# Designing a minibinder for a DUF1772 protein

The target is a DUF1772 domain-containing protein from Actinomycetes.

Target sequence: MRKSLVRTVFRRFSPTTENRLLRPFLVVSGVVVGAGWFEMRVVIPQWAKASNAKEVAEALERSGHMASGKQFWALLGPAALPLTAANLYAALGSEGPRRGPWLLSAGTAAAMSVATATYFAPELHKLSDAHHLEDSEVRERIRRRVRLDQVRLGALTAAWWAGLRALSR

Starting binder: LRDDEDEDEDEEEEAEEAEEELLFMALAMLLFFSYMKKYMKQVIKNNGDDGSDEIDEFLFFLPFFSAFFLFTFSFIRSDARSRS

Predicted structure:
Amino acid sequence: MRKSLVRTVFRRFSPTTENRLLRPFLVVSGVVVGAGWFEMRVVIPQWAKASNAKEVAEALERSGHMASGKQFWALLGPAALPLTAANLYAALGSEGPRRGPWLLSAGTAAAMSVATATYFAPELHKLSDAHHLEDSEVRERIRRRVRLDQVRLGALTAAWWAGLRALSR
Amino acid sequence: LRDDEDEDEDEEEEAEEAEEELLFMALAMLLFFSYMKKYMKQVIKNNGDDGSDEIDEFLFFLPFFSAFFLFTFSFIRSDARSRS
């Protein structure tokens, strides 16, 4: 079933076309991972130490995470999303030793893009506006958000490495 | 005769693609450093001396960011040269 369905739906691209899709995707993937580490190590601790709704809202405003990050991600997203989608499509139609690492890279990037749109971005916005929440709930939301951010960053770092492996194959 | 023209066109196309990739890498790096610069300016503006831990953390990790991007982009560029 799975091999038949993939052959029916997805075509195989030439190696030249594969590289033209993969290389810019890896440039963007590198920038995404680098920005993720910057945010995890430098930016997020600024507001993650807050104990209540007022503190987290003030810390987010004071740190500038929302303002400085908004422009960066608004510019990077239009490049990253089409590249991720194109790479996932091409990887599904590919064959040989490149396929596994490529699918892991593009598939994880796609999944994390969805997780960002459905959870990470909305949750950060809710924390900036969450002045009615109890202190214990704010602390738990912050802890959960940071823990899940670490998972996302780890997954994207692994996806980046897998993508480099796919390029060399 | 046409073989010479085709070779020149292929070499010019490969050089153009290499330049476009390098430009794309440079633009991506400028975008990221612009983000870091804007963030650090905001930290300094809003926190003054209270922001010193964040500045120290940034300065500690700056060489790691540089090394990470140098490795990533060099890897991509090295693979292109070995295949041409």

Every structure and binding outcome here comes from computation, and none has been measured.

## Glutamates on the binder's two helices

Does E to K at position 57 compromise recognition of the target? Binder E57, on the second helix, forms a salt bridge with target R41. No, predicted recognition is about the same. The lysine packs against target V42, which may offset the lost bridge. The starting binder remains the incumbent, the best design so far.

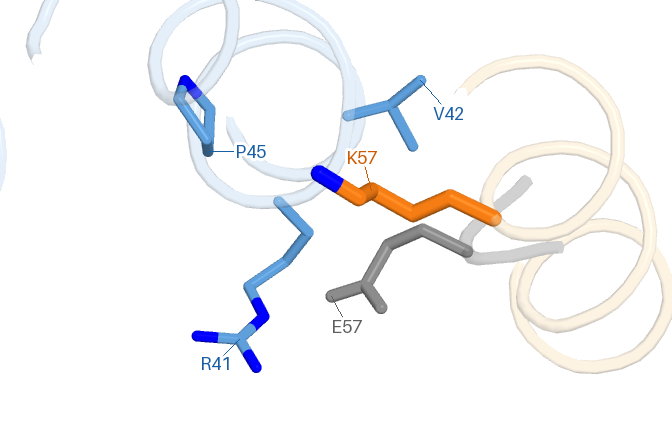
E to K at position 57 near target R41, V42 and P45, with the old side chain gray, the new one orange and target residues blue. Here and below, any dashes link polar atoms that lie close in one sampled model; the text follows the consensus of the predictions, so the two can differ.

What does E to A at position 14, a first-helix site with no steady contact, mean for target engagement? Probably no change. Alanine makes no contact either. Elsewhere, binder N47 and R83 lose hydrogen bonds, apparently at little cost. The edit is not kept.

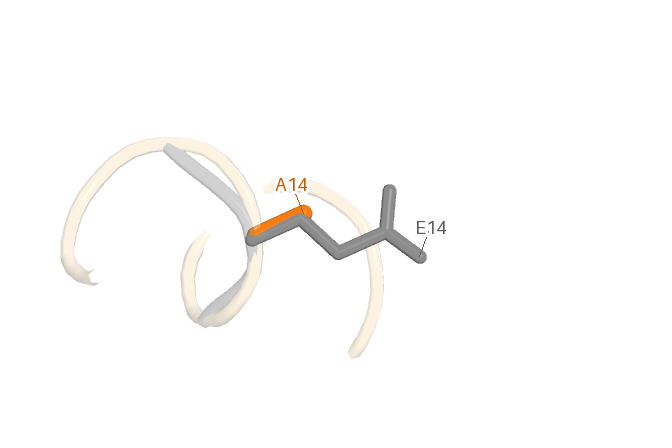
E to A at position 14, with no target residue close enough to draw.

## The aromatic face and its polar neighbors

Should a design with F to L at position 24, Y to A at 35 and N to D at 46 be considered a gain-of-binding variant? On the first helix, F24 covers target P24, V27 and V28. Y35 lies against target F38, S68, G69 and F72 and hydrogen-bonds to E39, while N46 bonds to the backbone of target R62. No, it loses much of its predicted binding, and no reliable pose emerges. Removing the tyrosine ring is a plausible cause, though the edits cannot be separated.

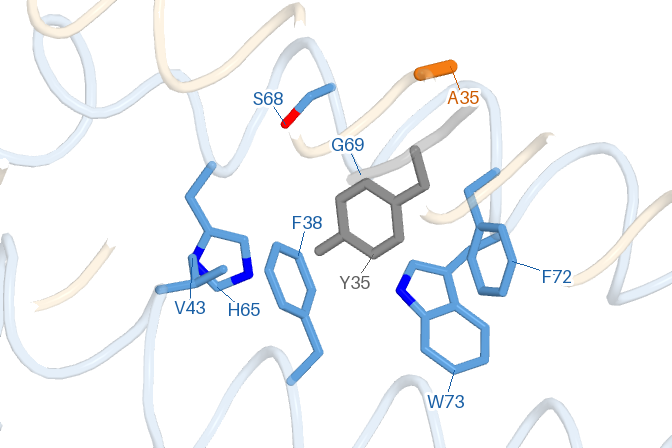
Y to A at position 35, overlaid on the incumbent's pose, among target F38, S68, G69 and F72.

Can you tell whether V in place of F at position 75 compromises binding? This second-helix ring rests on target L164 and L167. Yes, predicted binding is weaker. Valine reaches only L164, and binder F69 loses target G34, suggesting that the shorter side chain gives the helix less support.

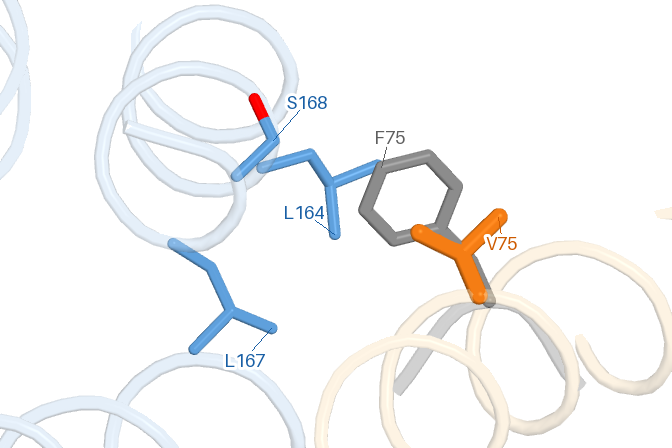
F to V at position 75, beside target L164, L167 and S168.

Does K to M at position 38 compromise recognition? Binder K38 hydrogen-bonds to target Q71. Yes, predicted recognition suffers badly, leaving the placement uncertain. Methionine has similar reach but no amine, so the polar tip probably matters.

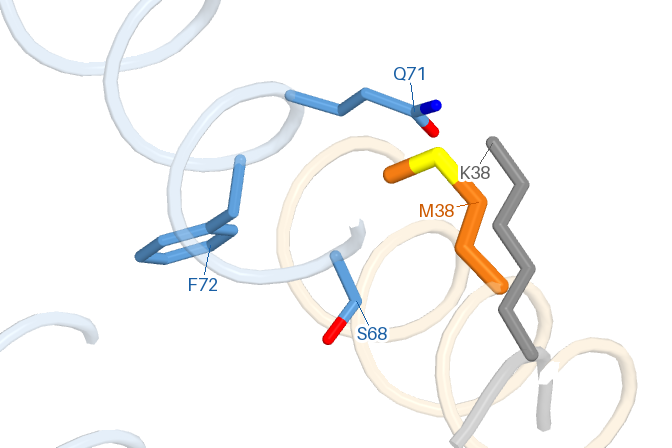
K to M at position 38, near target S68, Q71 and F72.

What happens to engagement with F to I at position 24 and Y to F at both 35 and 39? Binder F24 covers the target's V27 patch, Y35 bonds to target E39, and Y39 touches target F38, V43 and S63. Engagement is probably far weaker, with no convincing pose. The lost ring at 24 or the lost bond to E39 could each contribute.

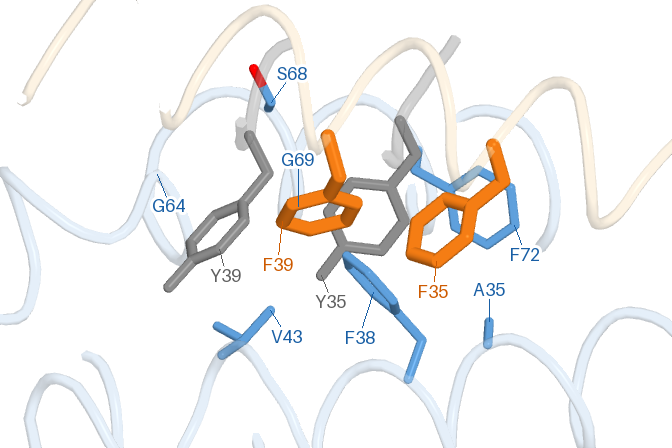
Y to F at positions 35 and 39, around target F38, V43 and F72.

Is a design with N to E at position 47, F to D at 75 and R to L at 83 a gain-of-binding variant? Binder N47 bonds to target R62, and F75 covers two leucines. In the tail, R83 bonds to the backbone of target L167 and sits near R98. No, predicted binding falls sharply, and the model cannot settle on a pose. A charge against the leucines is one likely problem among the three edits.

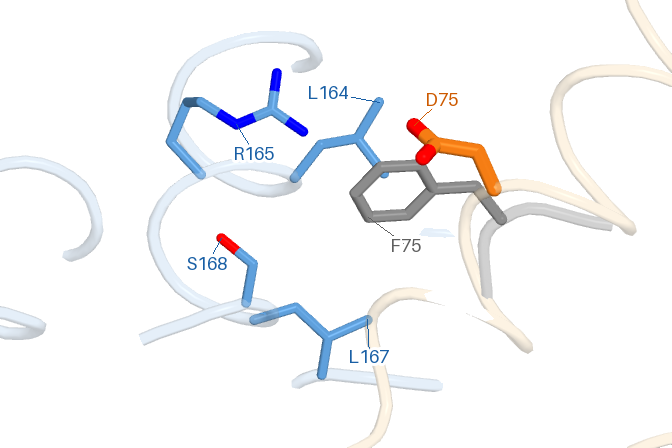
F to D at position 75, facing target L164, R165, L167 and S168.

Would F to L at position 68 compromise binding? This second-helix ring lies over target G30, V33, G34 and W160. Yes, predicted binding is severely compromised, and no dependable pose remains. Glycines leave a shallow hollow on a helix, which a flat ring probably fills better than leucine.

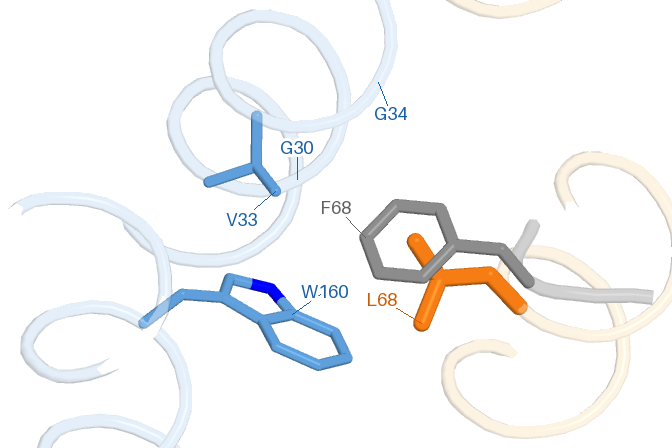
F to L at position 68, over target G30, V33, G34 and W160.

## The binder's ends and the patch around target R23

Does E to A at position 19, a first-helix residue with no lasting target contact, compromise recognition? No, predicted recognition is essentially unaffected. Alanine also stays clear of the target, which likely explains the tie, and the incumbent stays.

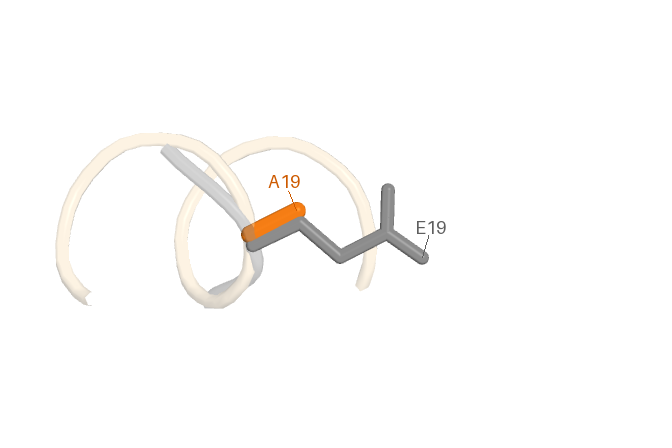
E to A at position 19, with no target residue in drawing range.

What is the consequence of D to N at position 79 for engagement? Late in the second helix, D79 rests against target L167. Probably stronger engagement, and this design becomes the incumbent. N79 keeps that contact and adds a hydrogen bond from its own backbone to target R23. Binder I76 stops packing on R23, and binder R77 no longer crowds it with a like charge. A neutral amide may suit the neighboring leucine better, and the relieved repulsion may help.

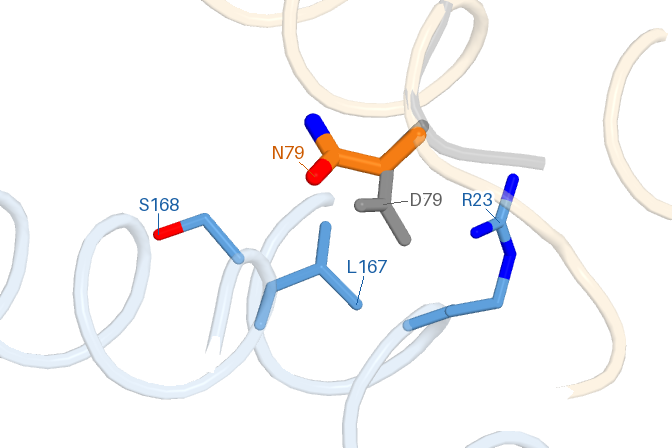
D to N at position 79, near target R23, L167 and S168.

Should F to L at position 24, now on its own, count as a gain of binding? The ring spans target P24, V27 and V28. No, it loses predicted binding. Leucine keeps P24 and V27 but misses V28, so it seems too small for the patch, even though binder I76 regains its packing on target R23.

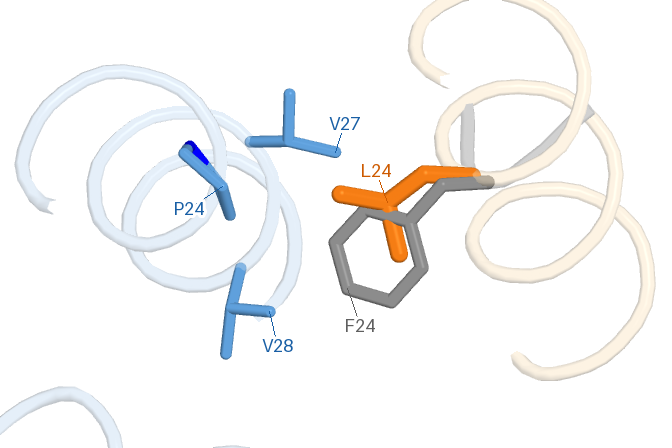
F to L at position 24, against target P24, V27 and V28.

Can you tell whether Y to F at position 39, I to L at 76 and R to Q at 83 compromise binding? Binder Y39 touches target F38, V43 and S63, I76 packs against target L26, V27 and L167, and R83 lies near target N19 and R98. Yes, predicted binding drops steeply. F39 adds target V42 and Q46, but L76 trades V27 and L167 for R23, and Q83 touches nothing steadily. Binder F68, F69 and F73 also lose contacts, hinting at a poorly seated second helix, though no single edit can be blamed.

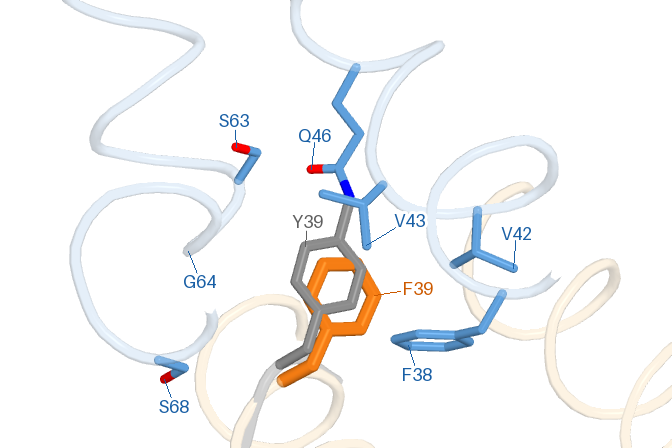
Y to F at position 39, near target F38, V42, V43, Q46 and S63.

## Along the target helix from V27 to F38

Does A to M at position 28 compromise recognition? This first-helix alanine only grazes target V27 and V31. No, predicted recognition holds about level. Methionine packs against both valines, so there appears to be room, but filling it brings no clear benefit. The edit is dropped.

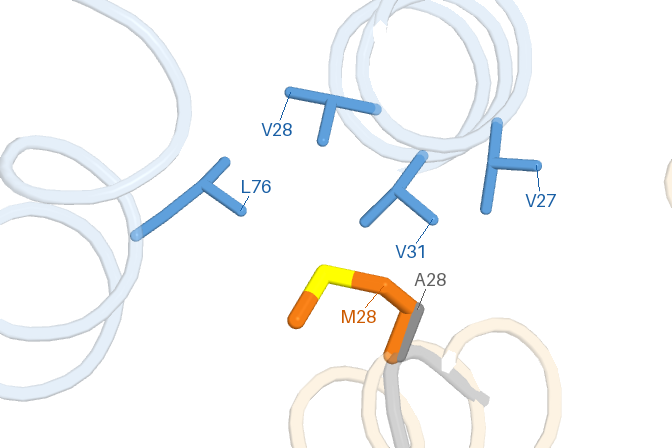
A to M at position 28, beside target V27, V28, V31 and L76.

How does engagement respond to F to Y at position 32, Y to W at 35 and F to H at 75? Binder F32 sits on target G34, A35 and F38, Y35 bonds to target E39, and F75 now touches only target L164. It is probably much weaker, with no trustworthy pose. All three stay aromatic, but added bulk or polarity may not fit these sites.

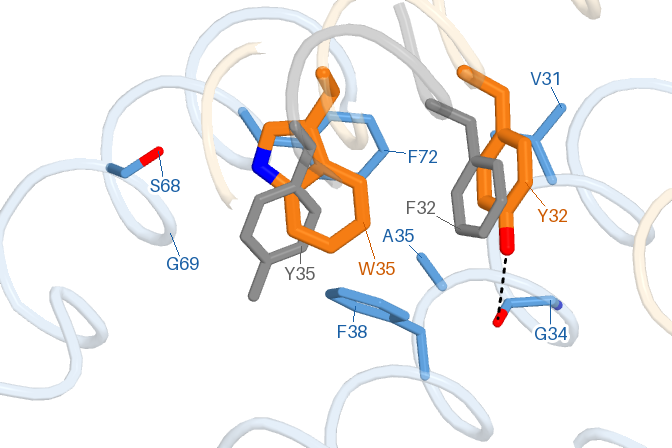
F to Y at position 32 and Y to W at 35, near target G34, A35, F38 and F72.

Is E to R at position 21, with F to Y at 69 and R to A at 81, a gain-of-binding combination? Binder E21 forms a salt bridge with target R23, and F69 packs on target V31 and G34. The backbone of binder R81 bonds to target N19, with its charge near R23. No, the predicted loss is large and the pose unresolved. Repulsion from R23 or a buried hydroxyl at 69 could be responsible.

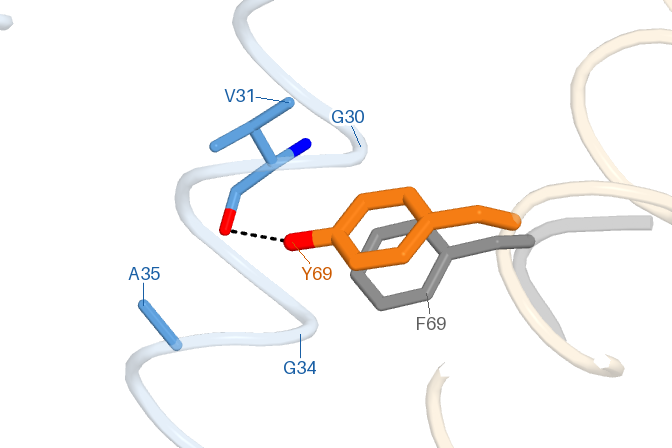
F to Y at position 69, by target G30, V31, G34 and A35.

Would F to I at position 73 compromise binding? This second-helix ring touches only target V27. Yes, predicted binding is far weaker. Isoleucine makes no steady contact, although binder I76 and N79 pick up target R23 and S168. It probably lacks the reach, but one lost contact hardly explains so large a drop.

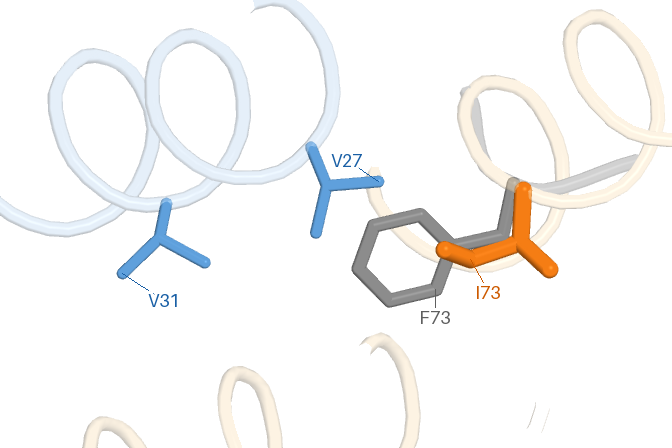
F to I at position 73, near target V27 and V31.

Do Y to T at position 39, F to Q at 65 and R to D at 83 compromise recognition? Binder Y39 touches target F38, V43 and S63, F65 packs on target W37 and F38, and R83 lies by target N19 and R98. No, predicted recognition improves, and all three edits enter the incumbent. T39 keeps only F38, Q65 hydrogen-bonds to the backbone of target G34, and D83 has no steady contact. The new bond and the removal of a positive charge near R98 may outweigh the lost packing, but the credit cannot be divided.

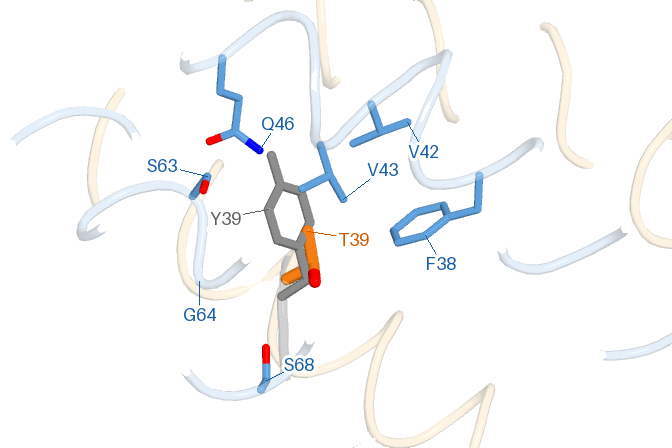
Y to T at position 39, near target F38, V42, V43, Q46 and S63.

What does S to L at position 66, a second-helix site with no steady contact, do to engagement? Probably very little. Leucine finds no partner on the target either, and the incumbent stands.

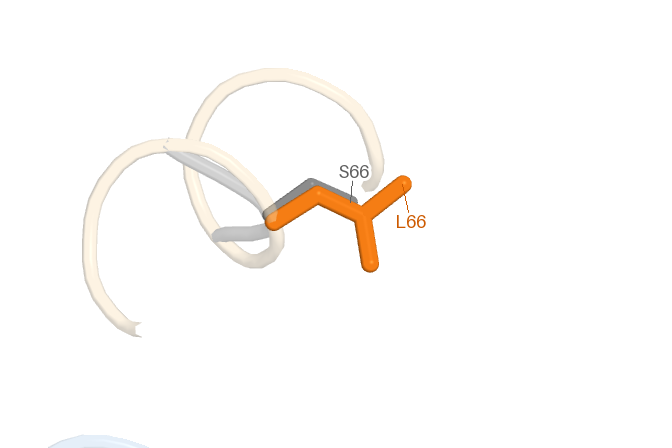
S to L at position 66, with no target residue near enough to show.

## What this target wants from a binder

The best design overall carries D to N at position 79, Y to T at 39, F to Q at 65 and R to D at 83. It is predicted to bind better than the start, with a confidently modelled interface.

Final binder: LRDDEDEDEDEEEEAEEAEEELLFMALAMLLFFSYMKKTMKQVIKNNGDDGSDEIDEFLFFLPFQSAFFLFTFSFIRSNARSDS

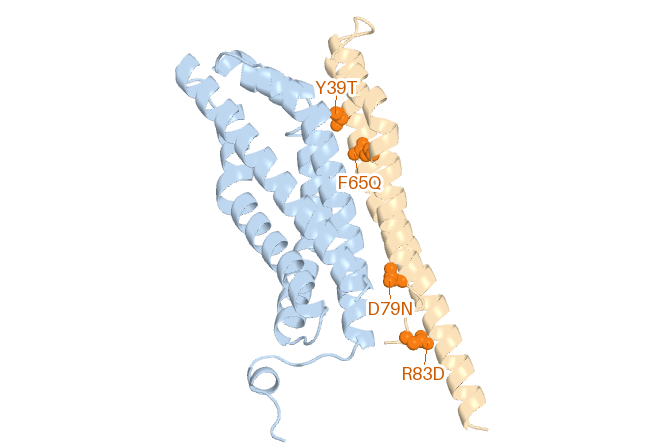
The final complex, with the target pale blue, the binder pale orange and side chains that differ from the start as orange spheres.

The predictions favor two helices presenting a broad hydrophobic face. Binder F24 and F73 meet the target's V27 patch, F68 covers its glycine hollow, and F75 rests on its L164. Swapping any one of these rings for a smaller aliphatic residue weakens predicted binding, most severely at 68 and 73. Binder F32, Y35, F69 and I76 also line the interface, though they are edited only in combinations.

Polar partners complete the modelled fit: binder K38 for target Q71, a neutral N79 beside target L167, and glutamates at 13, 17 and 21 for target R20 and R23. T39, Q65 and D83 are favored as a set, while positions 14, 19, 28, 57 and 66 tolerate the edits tried. The predictions argue against shrinking those key rings or removing the amine at 38 and, more tentatively, against polar groups on the hydrophobic patches or positive charge near the target's arginines.